# Reshaping a nanobody against a V-type ATPase subunit

The target was a V-type ATPase 116kDa subunit family protein from Micromonospora.

Target sequence, possibly a single domain: MEEIAFPVLVGAALVEGVKFTYSQLGLFLERRRLSRQGEQPSTPEDLEIPSSIEVNGPLQLRDDVVEQHESEIQILHSLLRVSQNYENLDGREPQLRIVLGKAKSILDAVYGQEFRFGNGDDATFKVQNRLEDVHGKAVGADMGVINHGGHAEVDNQVLRVHESGEFTGARIDRVG

Starting nanobody, numbered sequentially: EVQLVESGGGLVQAGGSLRLSCVASGITGGLINMAWYRQPPGNERDWVATIFQSITEYADSVKGRFTVSRDNAKNTLYLQMNSLEPEDTATYYCWDFDRRIWGQGTLVTVSS

Folding the sequences together gives this model.
């Protein structure tokens, strides 16, 4: 069993993460195409980074690193193309997390800075429960570890908890 | 030392089929994230197909005609090429994503 280091993204953070990554890999491939044609790719003036993604310093695109990883970039870009149906994205899907994690490693290398995905207000794991009658034990959300910078929102609507019932809104073993 | 060796290339008439193989030696952990590339004569190397974990993807130019698969018991990656066209003429290479190694290539020539 392999631990997947890339965070579980949800909502807008998931969509922004996939869009940004796909767009960047596409940019790298276009720069390689232009270079092979003898054209000088323009220096990117401003990189638009979604609010859910944080970087620690100035970004300097290194074309030599892009060239070094071109084959990997092609593969990862093709794998993310199918994720452009944003309504059906599942940020918990292991295959997507592996692809995004490998693409993140390339982004970090190309720009010389760490990209931190899910660092923003929209990086939220949401659980919503609606219960009418609780006769035994019920837990709205049972979460083991919330990673550094992660969020969880648990919204429980419980109509009745009977004499023998017990309801716990959320359980978290560790934060950070 | 890990090595990838392609085979199965040759001369085929347009409309025909070929099956390429890429045999891995010196490998532990299997063939997980693999791809096929091709280099047409005098041109750049182009991506053809990927098998990544359980997902397969194809370049638009070969989708529906080519099928990538693997047999982990034999440490072998396959590319089934059907309905071949003269534009498919190229040297075909297998690529191991995680180990970042190429095979030696196998030449496919499709005559009109």
């Amino acid at each position: 069993m392999e631990e997947i280091a890339f965070p579980v993204l949800v909502g807008a953070a998931l969509v922004e993460g996939v869009k940004f990554t796909y767009s960047q890999l596409g940019l790298f491939l276009e720069r390689r195409r232009l270079s092979r044609q003898g054209e000088q790719p323009s220096t990117p003036e401003d990189l638009e980074i979604p609010s859910s993604i944080e970087v620690n310093g100035p970004l300097q695109l290194r074309d030599d690193v892009v060239e070094q990883h071109e084959s990997e970039i092609q593969i990862l870009h093709s794998l993310l193309r199918v994720s452009q149906n944003y309504e059906n994205l599942d940020g918990r899907e292991p295959q997507l997390r592996i692809v995004l994690g490998k693409a993140k490693s390339i982004l970090d290398a190309v720009y010389g800075q760490e990209f931190r995905f899910g660092n923003g207000d929209d990086a939220t794991f949401k659980v919503q429960n609606r219960l009418e009658d609780v006769h035994g034990k019920a837990v709205g959300a049972d979460m083991g570890v919330i990673n550094h910078g992660g969020h969880a929102e648990v919204d429980n609507q419980v109509l009745r908890v009977h004499e023998s019932g017990e309801f716990t809104g959320a359980r978290i073993d560790r934060v950070g | 030392e890990v090595q990838l060796v392609e085979s199965g290339g040759g001369l085929v008439q347009a409309g025909g089929s070929l099956r390429l193989s890429c045999v891995a030696s010196g490998i532990t952990g299997g063939l997980i994230n693999m791809a096929w590339y091709r280099q047409p004569p005098g041109n750049e190397r182009d991506w053809v197909a990927t098998i990544f974990q359980s997902i397969t993807e194809y370049a638009d130019s070969v989708k529906g005609r080519f099928t990538v698969s693997r047999d982990n018991a034999k440490n072998t990656l396959y590319l089934q090429m059907n309905s071949l066209e003269p534009e498919d003429t190229a040297t075909y290479y297998c690529w191991d994503f995680d180990r970042r190694i190429w095979g030696q290539g196998t030449l496919v020539t499709v005559s009109s």

Every structure and binding effect described here was computed rather than measured.

## CDR1 and CDR3 around target Ile75

The first mutant was N33L/F97A. Binder Asn33 had grazed target Lys102, while Phe97 lay against target Glu72, Ile75, Leu76 and Lys102. The mutant was predicted to stick better than the starting nanobody. Leu33 settled against target Ile75 and Lys102, and Ala97 only brushed Ile75. Moving hydrophobic bulk between loops may have improved the fit. This became the parent sequence, the base for further mutations.

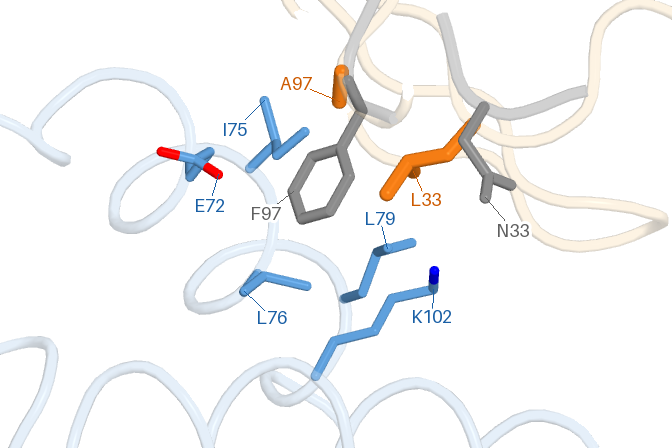
F97A and N33L near target Ile75 and Lys102, with old side chains gray, new ones orange and target residues blue. Throughout, dashed lines are the polar contacts of just the one model drawn; some don't hold up in repeat predictions, and the text doesn't count them.

In L33M/S54P, that leucine changed along with binder Ser54, which skimmed target Gln95. The pair made little difference to predicted binding and was not kept. Met33 additionally reached target Leu76 and Leu79, and Pro54 met Gln95, but binder Tyr37 lost a hydrogen bond to target Gln74, perhaps offsetting the gains.

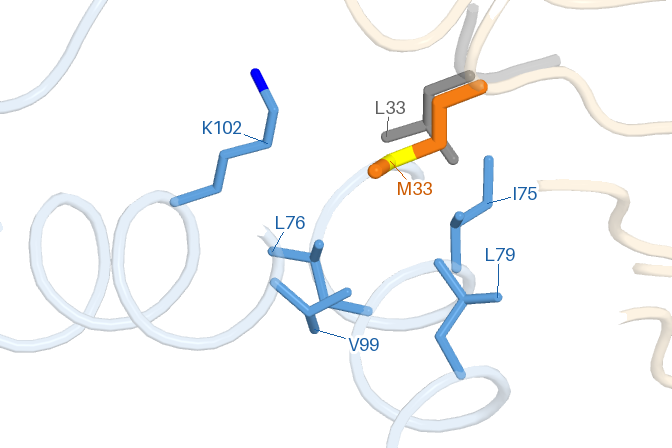
L33M beside target Ile75, Leu76, Leu79 and Lys102.

## The hydrophobic patch and target Glu72

A35I/F52R/A97D/R100G replaced two alanines near target Ile75, the ring covering target Leu79, Gln95, Ile98 and Val99, and the arginine paired with target Glu72. The predicted effect on binding was strongly negative. No reliable complex emerged, though new charges beside hydrophobic surface were a plausible cause.

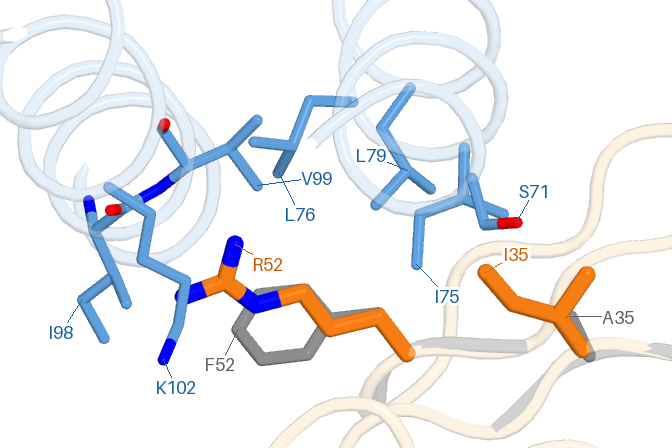
F52R and A35I overlaid on the parent pose near target Ile75, Leu79 and Val99.

R100L changed only that arginine, which had a salt bridge to target Glu72 and a hydrogen bond to the target's Gln68 backbone. All told, the mutant was predicted to bind far more weakly. Leu100 hardly reached Glu72, and its inability to make either polar interaction probably explained the drop.

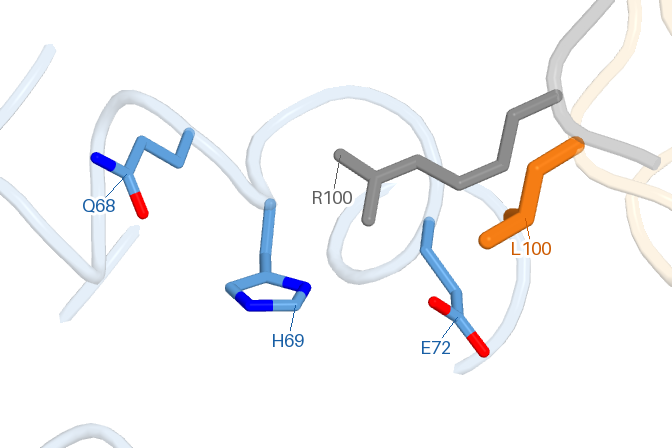
R100L beside target Gln68, His69 and Glu72.

## CDR2 along the target helices

Before A35I/Q53L/E57Q/D98W, binder Ala35 grazed target Ile75, Gln53 touched target Gln95, Glu57 lay on target Ser78 and Leu79, and Asp98 paired with target Lys102. The mutations left a much weaker predicted binder. It could not be placed reliably, so contacts offered no explanation.

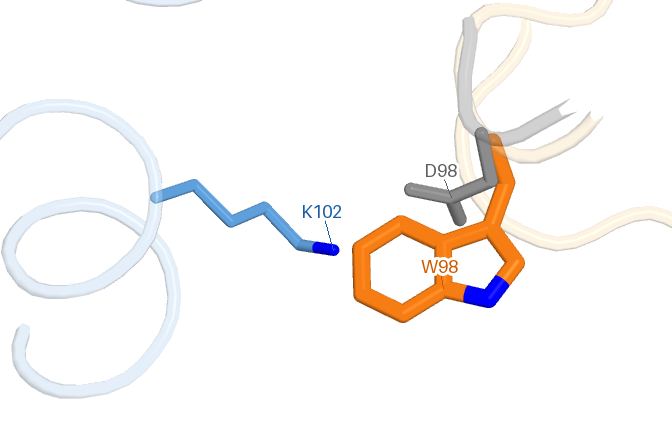
D98W overlaid on the parent pose beside target Lys102.

S54T added a methyl group to the binder serine bordering target Gln95. Predicted binding was on par with the parent sequence, which stayed unchanged. Thr54 hydrogen-bonded to Gln95, but such a bond may gain little over one to water.

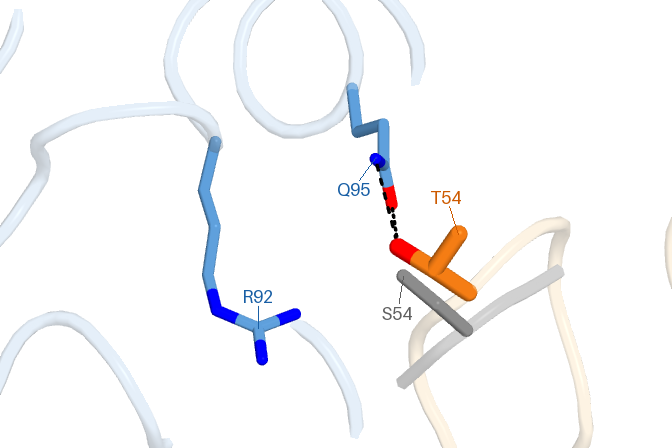
S54T beside target Arg92 and Gln95.

T50I/W95Q altered two binder residues resting on target Ile75. Thr50 also touched target Leu79 and hydrogen-bonded to Ser78, while Trp95 covered target Ser71 and Glu72. The mutant was predicted to stick far worse than the parent sequence, with no dependable binding geometry. Losing the threonine hydroxyl may have mattered, though neither mutation was isolated.

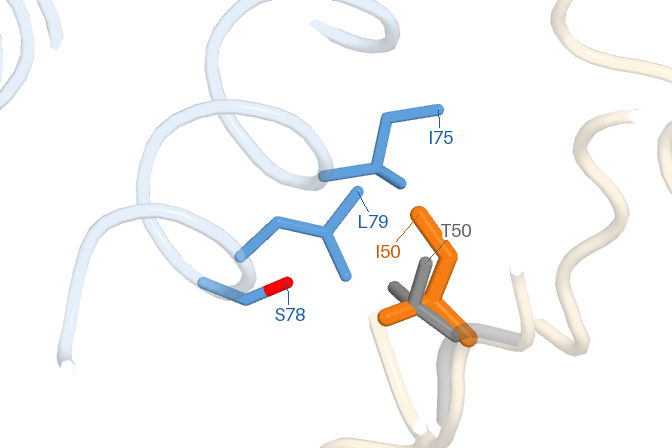
T50I overlaid on the parent pose near target Ile75, Ser78 and Leu79.

T50H/F52L/S54D/D98P replaced the same threonine, the ring on the hydrophobic patch, the serine near target Gln95 and the aspartate paired with target Lys102. The combination badly hurt predicted binding and gave no convincing complex. Histidine may have crowded the target helix, or proline distorted CDR3.

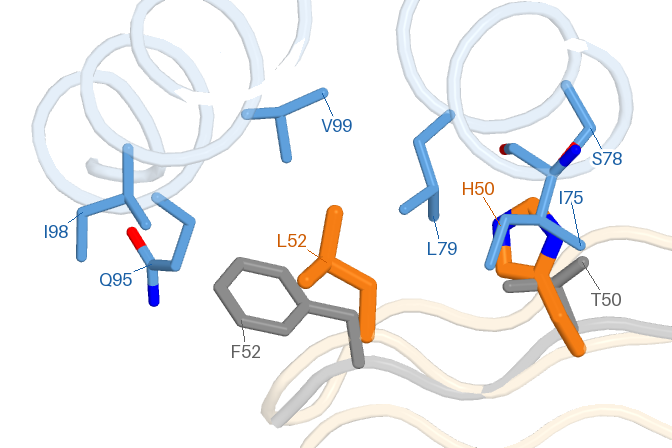
F52L and T50H overlaid on the parent pose near target Ser78, Leu79 and Val99.

## Around target Lys102 and Ser78

A97L/D98M enlarged the binder alanine near target Ile75 and removed the charge facing target Lys102. The computed effect on binding was sharply negative. Leu97 contacted target Glu72, Ile75 and Lys102, and Met98 met target Ile98 and Lys102. However, binder Leu33 traded Ile75 and Lys102 for target Leu79, suggesting that the two leucines competed for space.

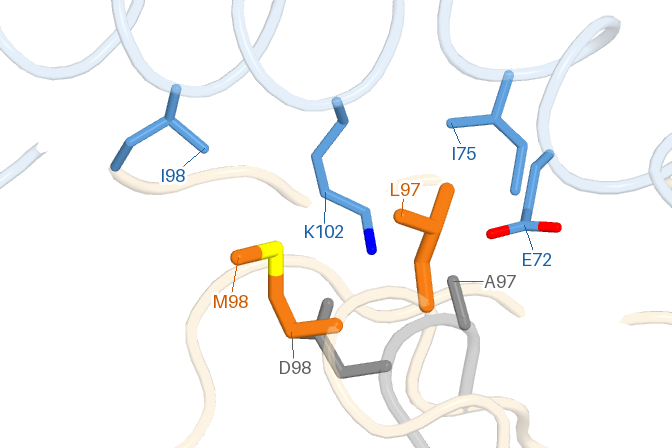
A97L and D98M beside target Glu72, Ile75, Ile98 and Lys102.

A35G/Q53R/E57S/D98V revisited the binder positions facing target Ile75, Gln95, Ser78 and Lys102, respectively. Overall, this mutant was predicted to bind more strongly, and it became the parent sequence. Arg53 formed a salt bridge with target Glu93, while Ser57 hydrogen-bonded to the target's Ser78 backbone and touched Val82. Binder Val98 and Ile32 met target Ile98, and Gly35 still made little contact. Together, these gains apparently outweighed the lost Lys102 salt bridge.

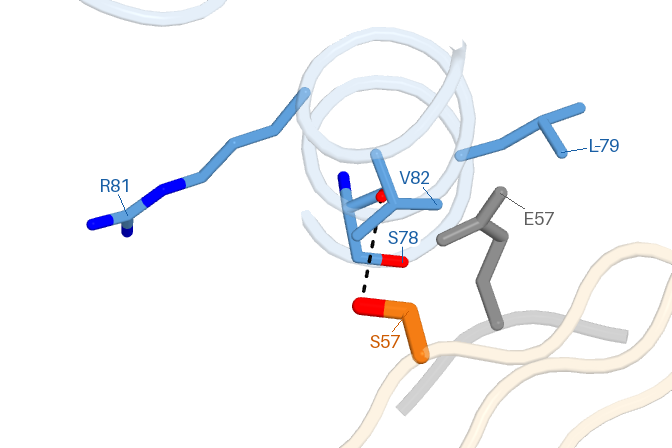
E57S beside target Ser78, Leu79, Arg81 and Val82.

## CDR3 and its surroundings

R99I replaced a binder arginine that only brushed target Met1. It left the nanobody a far weaker binder in the prediction. Ile99 found no steady partner, while binder Ile32 lost target Gln95 and Ile98, and Leu33 lost target Leu76. The arginine's own contacts did not explain so large an effect; it may have supported the loop arrangement.

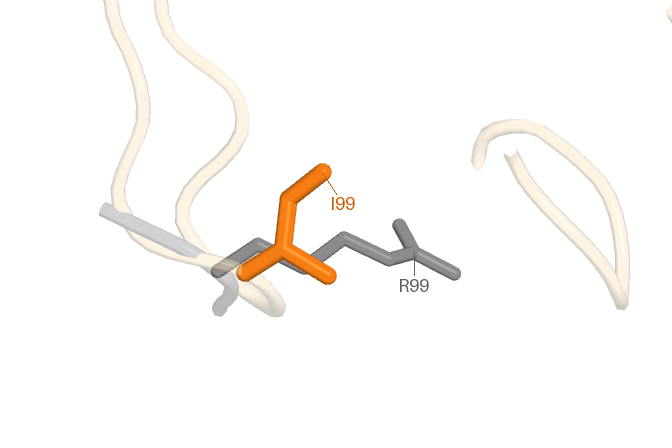
R99I, with the parent binder overlaid on the mutant's pose and no target residue close enough to draw.

S57D/R100K exchanged the serine on target Ser78 and Val82 and the arginine paired with target Glu72. Modelled binding was about level with the parent sequence, so neither mutation was kept. Asp57 hydrogen-bonded to Ser78 and paired with target Arg81. Lys100 preserved the Glu72 salt bridge, suggesting that positive charge was what leucine had lacked.

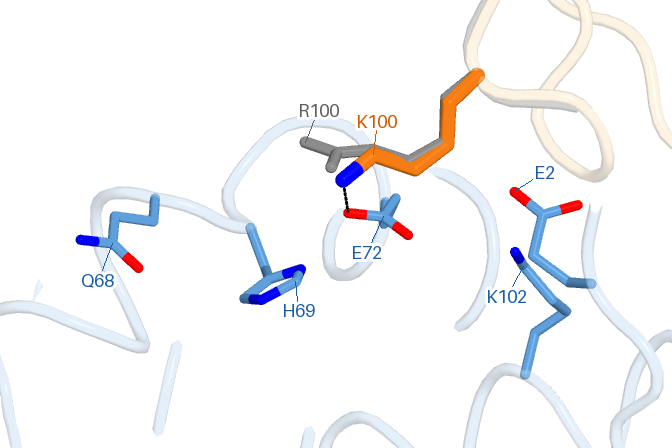
R100K near target Gln68, His69 and Glu72.

W95T shrank the binder side chain spanning target Ser71, Glu72 and Ile75. The nanobody bearing it was predicted to stick better and became the parent sequence. Thr95 itself scarcely reached Ile75, but binder Tyr37 now leaned on that residue, and Ala97 met target Glu72. Removing the bulky ring probably let its neighbours sit closer.

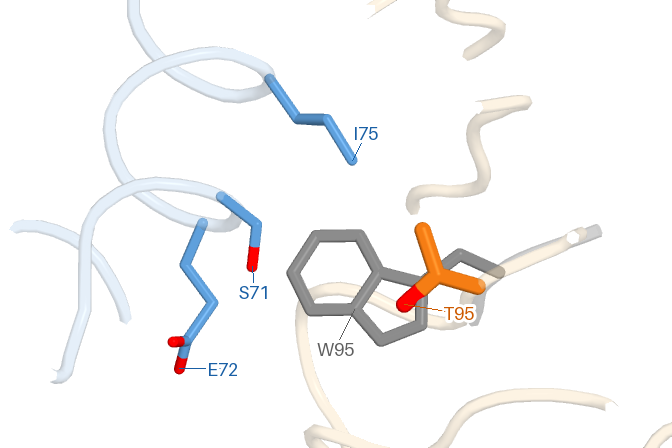
W95T beside target Ser71, Glu72 and Ile75.

## Contacts across the loops

Before I32L/R53I/A97G/R100K, binder Ile32 touched target Ile98, Arg53 paired with target Glu93, Ala97 met target Glu72 and Ile75, and Arg100 engaged target Gln68, His69 and Glu72. The set greatly hurt predicted binding, leaving no trustworthy model of the complex. Since lysine had been tolerated earlier, the lost Glu93 pairing or a more flexible CDR3 seemed likelier causes.

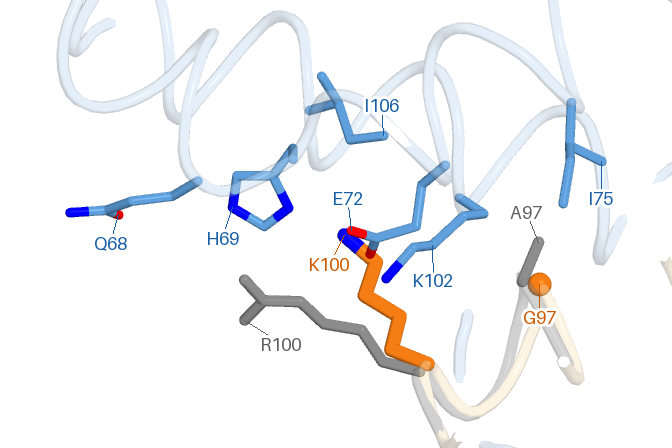
R100K and A97G overlaid on the parent pose near target Gln68, Glu72 and Ile75.

G35P/F52H/S57V/R99H changed the glycine near target Ile75, the ring on the hydrophobic patch, the serine bonded to target Ser78 and Arg81, and the arginine by then paired with target Glu2. The predicted effect on binding was severely negative, and no clear binding mode emerged. Backbone strain from proline, a more polar ring and lost polar bonds could all have contributed.

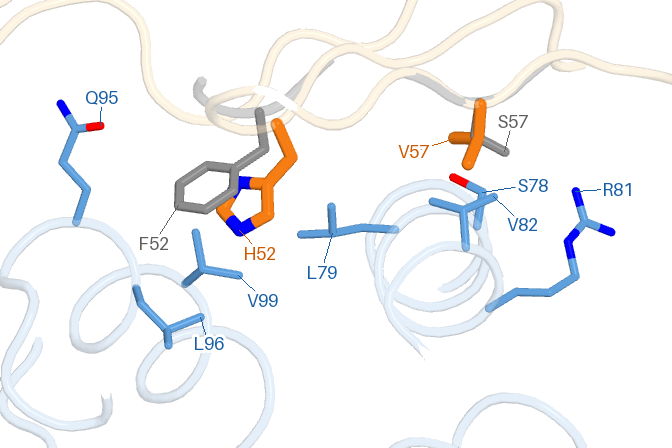
F52H and S57V overlaid on the parent pose near target Ser78, Leu79, Arg81 and Val99.

## What this target wants

The best design carried N33L/A35G/Q53R/E57S/W95T/F97A/D98V. Its interface was modelled with confidence, and its predicted binding was far better than the starting nanobody's.

Final sequence: EVQLVESGGGLVQAGGSLRLSCVASGITGGLILMGWYRQPPGNERDWVATIFRSITSYADSVKGRFTVSRDNAKNTLYLQMNSLEPEDTATYYCTDAVRRIWGQGTLVTVSS

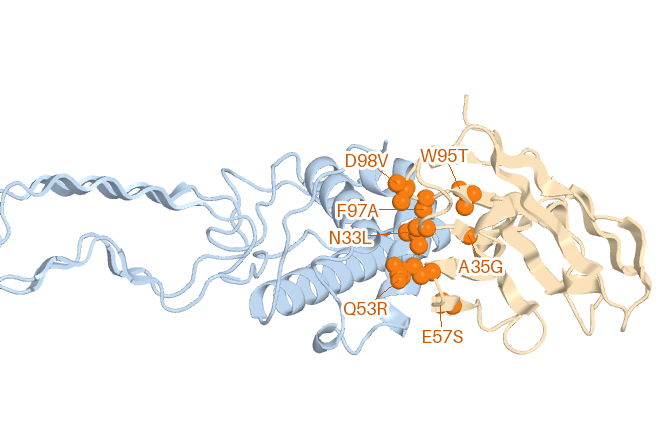
The final complex, with the target pale blue, the binder pale orange and side chains differing from the start as orange spheres.

The predictions favored hydrophobic cover for target Ile75, Leu76, Leu79, Ile98 and Val99, supplied by binder Ile32, Leu33, Phe52 and Val98. Small side chains at binder positions 35, 95 and 97 seemed to leave room for that fit, although only position 95 was changed alone.

Around this core, they favored hydroxyls at binder positions 50 and 57 for target Ser78, with aspartate also tolerated at 57. Positive charges at binder positions 53, 99 and 100 matched target Glu93, Glu2 and Glu72, respectively. Binder position 54 accepted modest changes without benefit.

The clearest changes to avoid were hydrophobic replacements for binder Arg99 or Arg100. Replacing binder Thr50 or Phe52, or adding bulk at 35 or 97, also accompanied large predicted losses, but always alongside other mutations.